The target is a thioesterase from unclassified Flavobacteriaceae: MKSYNMTTEVLPEHIDALGHVNNIQYLYWVQYAAHNHWEALIQNIDKPLGVWVVRSHSITYKQAALMGDTLTLKTHVKQSRGVLSERIVEIFNAEQKLLAVCSTQWCYINPINQKPELIPDSILDLFE

The starting nanobody, numbered sequentially along its chain, is: QVQLVESGGGLVQAGGSLRLSCAASGRISSGAPMAWFRQAPGKEREFVAAVDFRGIAKYADSVKGRFTISRDNAKNTVFLQMNSLKPEDTAVYYCAAQKIITDRLGEEEFAYWGQGTQVTVSS

Here is the predicted structure of the unmutated complex.
């Protein structure tokens, strides 16, 4: 099971009126991690590929991120079935405390007809 | 292969306006950050404006209030509306896009670059 790590920083623009990171910003970080992992997995693939569309997110917030923190995002695909793939993203602060965990159901879409498409075995192999 | 093609450059008198367009082709993620940079003769390339992954526009201080960046995600096209142009705005303007998405907008964070379009503002 392949995993991907990236870092990002908590910036003033991420902070809401209450002095906390906006909860929606965590979902942007989740999507950055998913996007960047996919780009890393497909970097050497020439053939046409499907696109991924979010079906759902389930996020649990455990501890607030603080302004100026450097965050580590860790992600992997937990399982895939049919047209759906479950991705896990965990968000840690510099002290390696888990701040949030998100499970996202991604749907594989044929970009020409815009319909769900079975995930090819060649794509499933990328996640292992 | 991602390709970025700029258009809309040209010669304009100070105080005038131009609108630059950048059409992206190939496998580029919808919503990937896109930016305009510019390079004047003898100077280093500098940031002008960007639309980040959230769709929020960011500007260099030297262009705030005069330039507006916008994006048409359906056409993978980003625009730069340049108003109240000054001779100091004379440069080659480059469109750029991120492959690896980050909140950072430095030149090094952009993987894809266009060939540039010349903007010349006469006094």
């Amino acid at each position: 099971m392949k995993s991907y790590n990236m870092t990002t920083e908590v910036l003033p623009e991420h902070i809401d009126a209450l002095g906390h990171v906006n909860n929606i910003q965590y979902l942007y970080w989740v999507q950055y991690a998913a996007h960047n992992h996919w780009e890393a997995l497909i970097q050497n693939i020439d053939k046409p590929l499907g696109v991924w569309v979010v079906r759902s997110h389930s996020i649990t917030y455990k501890q607030a991120a603080l302004m100026g923190d450097t965050l580590t995002l860790k992600t992997h695909v937990k399982q895939s079935r049919g047209v759906l793939s479950e991705r896990i993203v965990e968000i840690f602060n510099a002290e390696q405390k888990l701040l949030a965990v998100c499970s996202t159901q991604w749907c594989y879409i044929n970009p020409i007809n815009q319909k769900p498409e079975l995930i090819p075995d060649s794509i499933l192999d990328l996640f292992e | 292969q991602v390709q970025l093609v700029e258009s809309g450059g040209g010669l304009v008198q100070a105080g005038g306006s131009l609108r630059l367009s950048c059409a992206a082709s190939g496998r580029i993620s919808s919503g990937a950050p896109m930016a305009w940079f510019r390079q004047a003769p003898g100077k280093e390339r500098e940031f002008v404006a960007a639309v980040d992954f959230r769709g929020i526009a960011k500007y260099a201080d030297s262009v705030k209030g005069r330039f507006t960046i916008s994006r048409d995600n359906a056409k993978n096209t980003v625009f730069l509306q340049m108003n109240s142009l000054k001779p100091e705005d004379t440069a080659v303007y480059y469109c750029a896009a991120q492959k690896i998405i980050t909140d950072r907008l430095g030149e090094e964070e952009f993987a894809y670059w266009g060939q540039g379009t010349q903007v010349t503002v006469s006094s």

All structures and binding effects here are computed rather than measured.

The first trial changes the binder's arginine 27 to isoleucine and arginine 54 to aspartate. In the starting design, our initial reference, Arg27 touches target Ile42 and the Ile45 backbone, while Arg54 rests on target Tyr28 and salt-bridges Glu13. Judged against the reference, the variant's predicted hold is far looser. No reliable pose emerges, but aspartate would plausibly repel target Glu13.

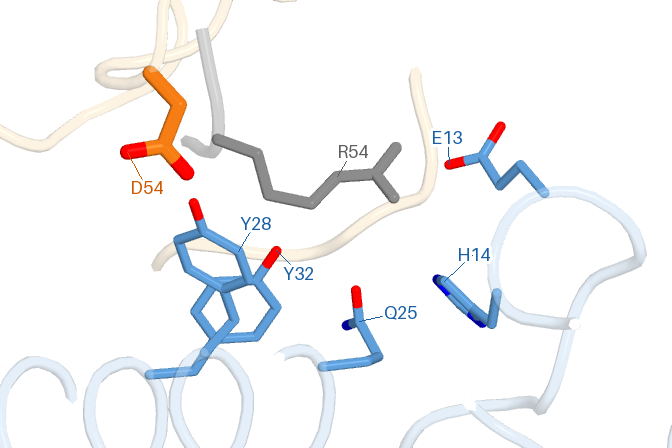
Arginine 54 (gray) to aspartate (orange), overlaid on the reference pose, with target Glu13 and Tyr28 in blue. Each close-up shows one of several predicted models, with close polar atoms joined by dashes; the description keeps to bonds found in a majority of the models.

Trial 2 changes lysine 99 to arginine and aspartate 103 to phenylalanine. The Lys99 backbone hydrogen-bonds to target His35, and Asp103 to target His14, Trp29 and Tyr32. This form is predicted to perform far worse than the reference. Arg99 gains target Glu39 and Gln43, and Phe103 lies against target Thr8 and Tyr32. Losing the aspartate's hydrogen bonds and the binder's salt bridges to target Glu13 probably outweighs those gains.

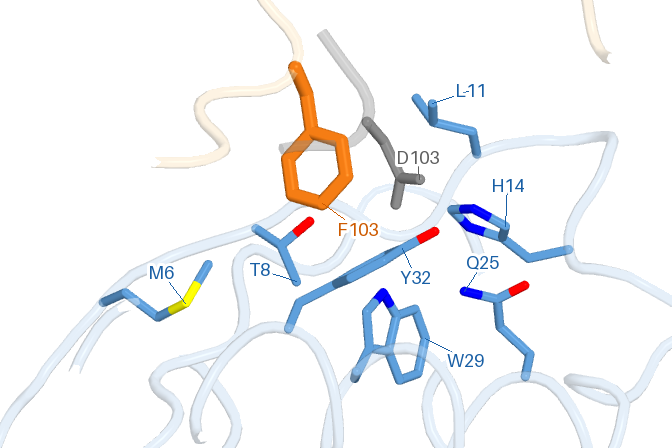
Aspartate 103 to phenylalanine, with target Thr8, His14, Trp29 and Tyr32.

Trial 3 changes arginine 54 to leucine, beside target Glu13 and Tyr28, and isoleucine 100 to leucine, against target Asn36. According to the structural model, the pair decreases binding. The leucines keep the Tyr28 and Asn36 contacts, but Leu54 cannot form a salt bridge, a likely cost.

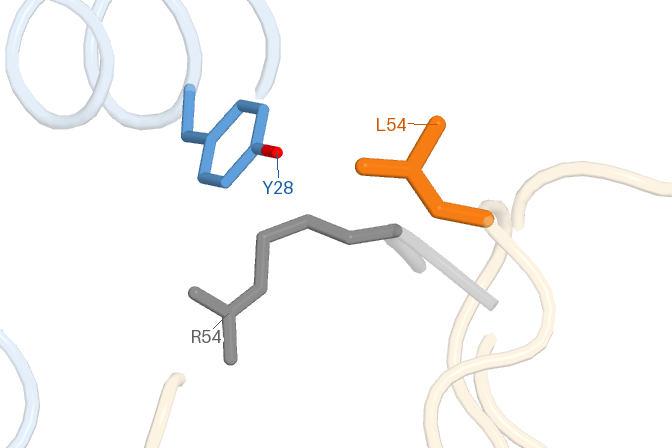
Arginine 54 to leucine, overlaid on the variant's pose, with target Tyr28.

Trial 4 combines isoleucine 100 to leucine, at the contact with target Asn36, and aspartate 103 to isoleucine, at the hydrogen bonds to target His14, Trp29 and Tyr32. In this binder, the substitutions are predicted to impair binding severely. The variant cannot be placed with confidence, perhaps because an isoleucine side chain cannot accept hydrogen bonds.

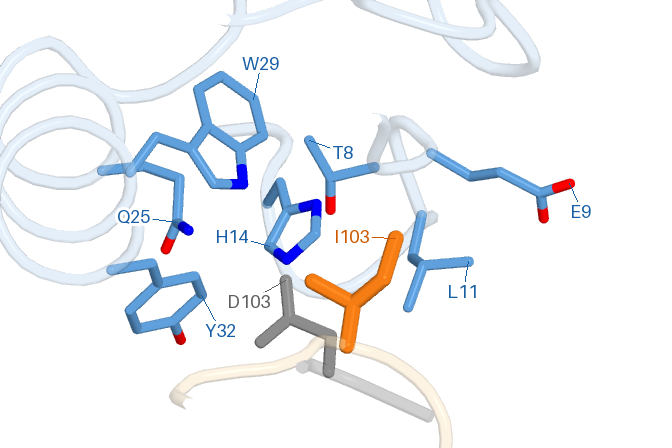
Aspartate 103 to isoleucine on the reference pose, with target His14, Trp29 and Tyr32.

Trial 5 changes arginine 27 to glutamate and serine 29 to glutamine, both in CDR1. Arg27 leans on target Ile42, and Ser29 hydrogen-bonds to target His35. Modelling suggests this renders the binder far less potent. With no dependable pose, charge reversal near target Glu39 and crowding by the longer glutamine are only possibilities.

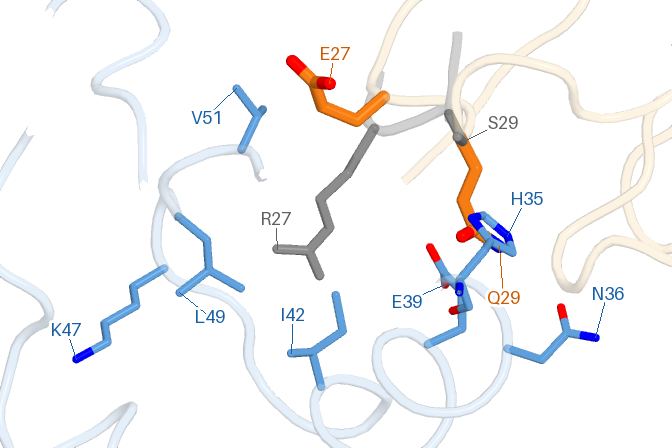
Arginine 27 to glutamate and serine 29 to glutamine on the reference pose, with target His35, Glu39 and Ile42.

Trial 6 changes serine 29 to asparagine and aspartate 103 to lysine. The serine bonds to target His35, and the aspartate to target His14, Trp29 and Tyr32. The computed hold is much looser than the reference's, and the pose is uncertain. Although lysine might attract nearby target Glu13, this site seems to prefer a short hydrogen-bond acceptor.

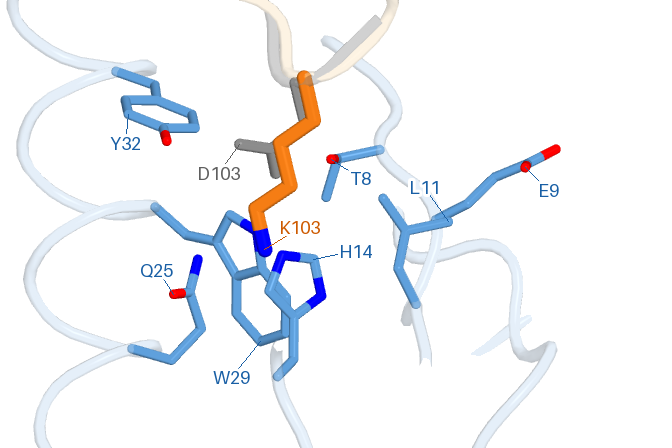
Aspartate 103 to lysine on the reference pose, with target His14, Trp29 and Tyr32.

Trial 7 changes lysine 99 to arginine and isoleucine 100 to proline, where CDR3 meets target His35 and Asn36. This form is expected to perform far worse than the reference. No clear pose is found. Proline restricts the backbone and may disturb the neighboring backbone hydrogen bonds of binder residues 99 and 101.

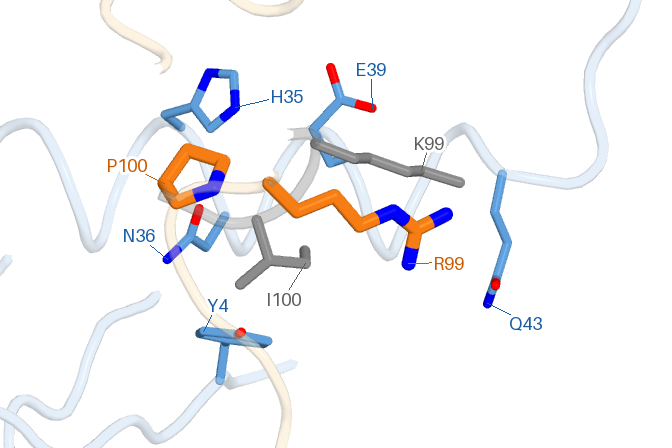
Lysine 99 to arginine and isoleucine 100 to proline on the reference pose, with target His35, Asn36 and Glu39.

Trial 8 changes isoleucine 100 to leucine and arginine 104 to serine. Ile100 touches target Asn36, whereas Arg104 has no lasting target contact. According to the model, the pair increases binding, and this variant becomes the reference. Leu100 still touches Asn36, Ser104 finds no steady partner, and binder Arg27 leaves target Ile42, so the contacts do not explain the gain.

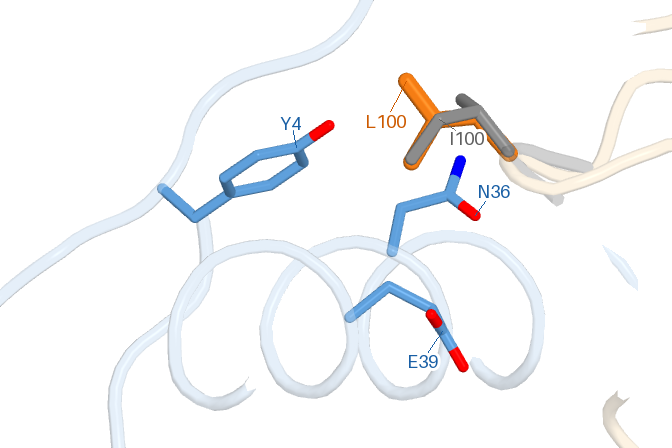
Isoleucine 100 to leucine, with target Tyr4, Asn36 and Glu39.

Trial 9 changes arginine 54 to leucine, beside target Glu13 and Tyr28, and returns leucine 100 to isoleucine, beside target Asn36. Together they greatly impair predicted binding. Packing against Tyr28 and Asn36 survives, which again suggests that the arginine's charged end matters.

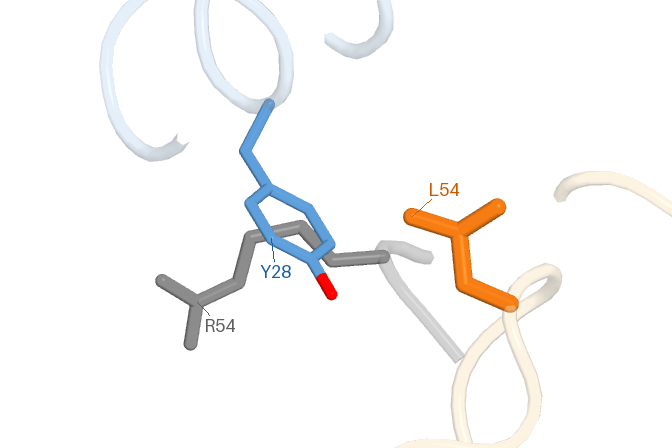
Arginine 54 to leucine on the variant's pose, with target Tyr28.

Trial 10 changes glycine 31 to leucine and aspartate 103 to phenylalanine. Gly31 has no steady partner, while Asp103 now hydrogen-bonds to target His14, Gln25, Trp29 and Tyr32. The pair is predicted to make the binder less potent. The pose shifts, with Leu31 grazing target Gln31 and His35, and Phe103 meeting target Met6, Thr8 and Tyr32. This packing apparently cannot repay the lost hydrogen bonds and the lost salt bridges to target Glu13.

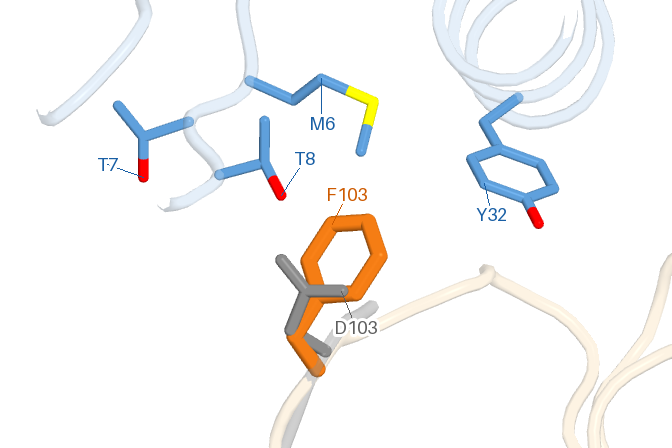
Aspartate 103 to phenylalanine on the variant's pose, with target Met6, Thr8 and Tyr32.

Trial 11 pairs leucine 100 to isoleucine, against target Asn36, with aspartate 103 to phenylalanine, in the polar site around target His14. The modelled hold is far looser than the reference's, with no trustworthy pose. Losing the aspartate is the likelier cause, since the starting design accommodates Ile100.

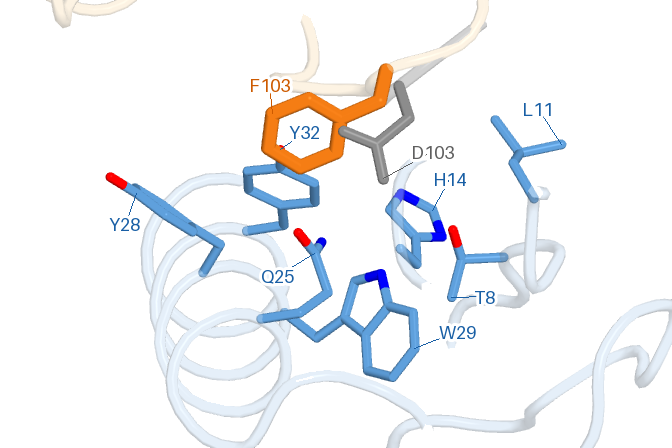
Aspartate 103 to phenylalanine on the reference pose, with target His14, Gln25 and Tyr32.

Trial 12 tries lysine 99 to arginine and aspartate 103 to phenylalanine on the current reference, where the old residues bond to target His35 and the His14 site, respectively. This form performs far worse in the prediction. Its placement is unresolved, but removing the aspartate's hydrogen bonds is again a plausible cause.

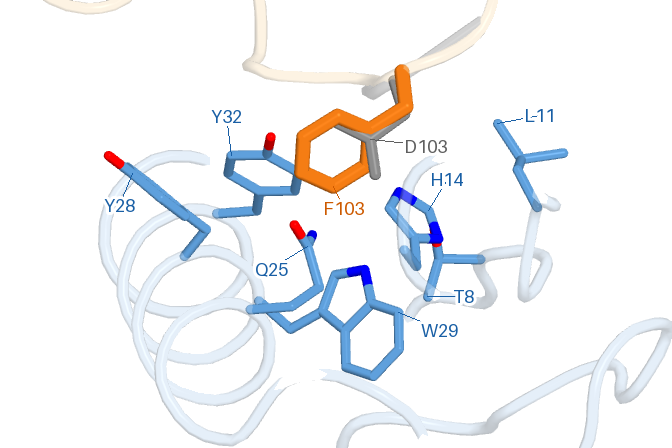
Aspartate 103 to phenylalanine on the reference pose, with target His14, Trp29 and Tyr32.

Trial 13 changes arginine 54 to leucine and lysine 99 to arginine. Arg54 contacts target Glu13 and Tyr28, and the Lys99 backbone bonds to target His35. According to the model, binding decreases sharply. Arg99 adds a salt bridge to target Glu39, but Leu54 keeps only Tyr28, which binder Phe53 no longer touches, and binder Asp103 trades its hydrogen bond to target His14 for bonds to Thr8 and Glu9. The loss of Arg54 probably dominates.

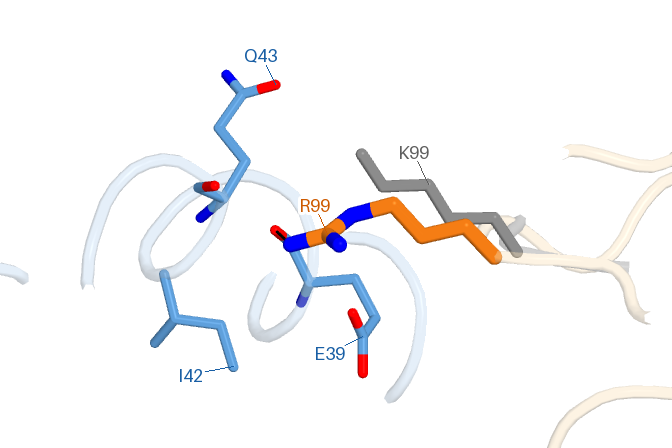
Lysine 99 to arginine, with target Glu39, Ile42 and Gln43.

Trial 14 changes arginine 54 to leucine in CDR2 and aspartate 103 to phenylalanine in CDR3. Arg54 pairs with target Glu13 and rests on Tyr28, while Asp103 bonds to target His14, Gln25, Trp29 and Tyr32. Introduced into the reference, the substitutions severely impair computed binding. No convincing pose results, plausibly because two polar anchors give way to hydrophobic side chains at once.

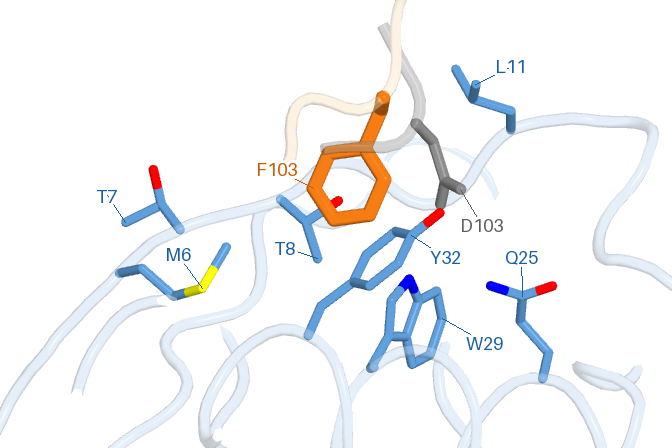
Aspartate 103 to phenylalanine, with target Thr8, Gln25, Trp29 and Tyr32.

Trial 15 combines glycine 31 to leucine with lysine 99 to arginine. Gly31 makes no persistent contact, and Lys99 holds target His35 through its backbone. The pair is predicted to render the binder more potent and is carried into a new reference. Leu31 brushes target Gln31 and His35. Arg99 keeps its backbone bond and engages target Glu39 through packing, a salt bridge and a hydrogen bond to that residue's backbone. Binder Asp103 exchanges its hydrogen bonds to target His14 and Trp29 for bonds to Thr8 and the Glu9 backbone, while binder Lys58 loses target Glu13. Arginine's broad, charged tip may explain the gain, though neither substitution is tested alone. Their earlier setbacks may reflect the substitutions that accompanied them.

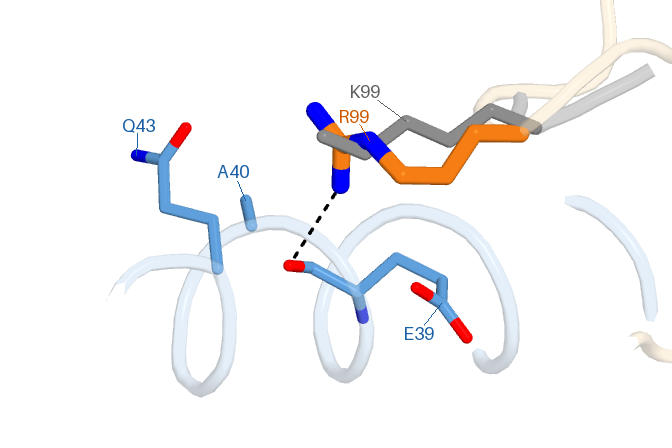
Lysine 99 to arginine, with target Glu39, Ala40 and Gln43.

Trial 16 changes isoleucine 56 to phenylalanine and arginine 99 to isoleucine. Ile56, in CDR2, has no consistent partner, while Arg99 holds target His35 and Glu39. Judged against the reference, the variant's predicted hold is far looser. The pose is uncertain, but isoleucine cannot form the salt bridge to Glu39, and the bulkier phenylalanine may add a cost of its own.

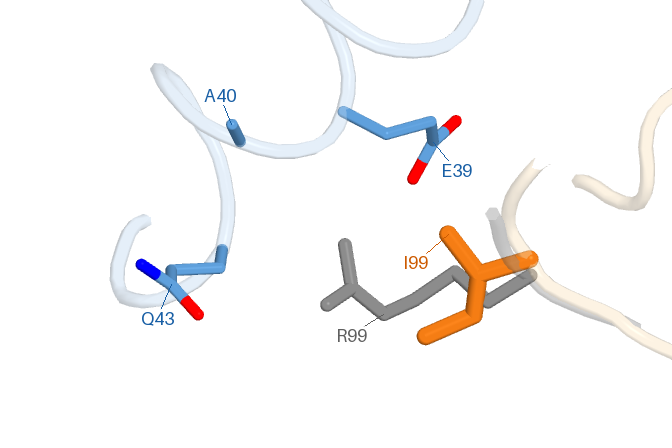
Arginine 99 to isoleucine on the reference pose, with target Glu39, Ala40 and Gln43.

Trial 17 changes phenylalanine 53 to valine and leucine 100 to isoleucine. Phe53, in CDR2, lies against target Tyr28 and Tyr32, and Leu100 against target Asn36. This form is predicted to perform better than the reference and replaces it. Both new side chains keep the same partners, and binder Leu31 now settles against target Gln31. The smaller valine might let the loops seat more closely, but the two substitutions cannot be credited separately.

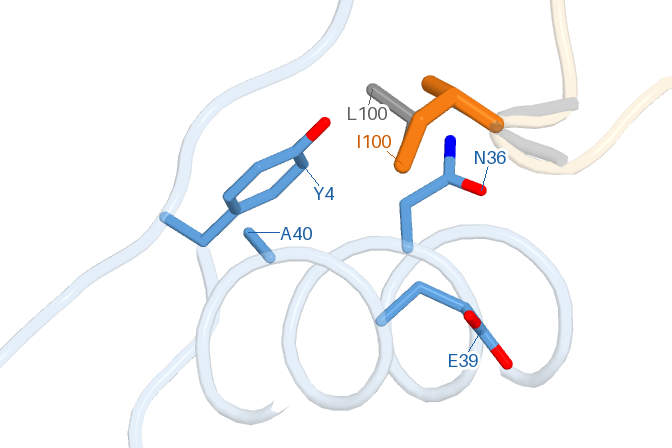
Leucine 100 to isoleucine, with target Tyr4, Asn36, Glu39 and Ala40.

That variant is the best design overall, with a confidently modelled interface and predicted binding far better than the starting design's. It carries glycine 31 to leucine, phenylalanine 53 to valine, lysine 99 to arginine and arginine 104 to serine, with position 100 back at isoleucine.

Its sequence is: QVQLVESGGGLVQAGGSLRLSCAASGRISSLAPMAWFRQAPGKEREFVAAVDVRGIAKYADSVKGRFTISRDNAKNTVFLQMNSLKPEDTAVYYCAAQRIITDSLGEEEFAYWGQGTQVTVSS

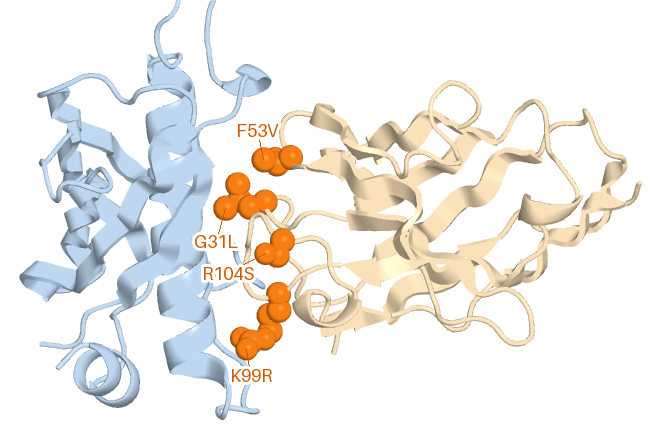
The final complex, with the target in pale blue, the binder in pale orange and the side chains that differ from the start as orange spheres.

Against this target, the predictions favor polar anchors around compact hydrophobic packing. In CDR3, they favor arginine at 99 to pair with target Glu39, and aspartate at 103, which ends up hydrogen-bonded to target Thr8 and the Glu9 backbone. Between them, isoleucine or leucine at 100 and isoleucine at 101 cover target Tyr32, His35 and Asn36, supported by backbone hydrogen bonds from binder residues 99 and 101. In CDR2, valine at 53 is enough to meet target Tyr28 and Tyr32, while position 54 favors arginine. In the final model that arginine rests on Tyr28 and bonds to target His14 and Gln25 rather than Glu13, so its hydrogen bonding may matter as much as its charge. In CDR1, Arg27 offers a second salt bridge to target Glu39, and Leu31 adds packing against target Gln31.

The predictions disfavor hydrophobic residues or lysine at 103, leucine or aspartate at 54, isoleucine at 99, proline at 100, and the replacements tried at 27 and 29. Because every trial changes two residues, the firmest lessons are the recurring ones: keep binder Arg54 and Asp103, and avoid trading their polar contacts for hydrophobic bulk.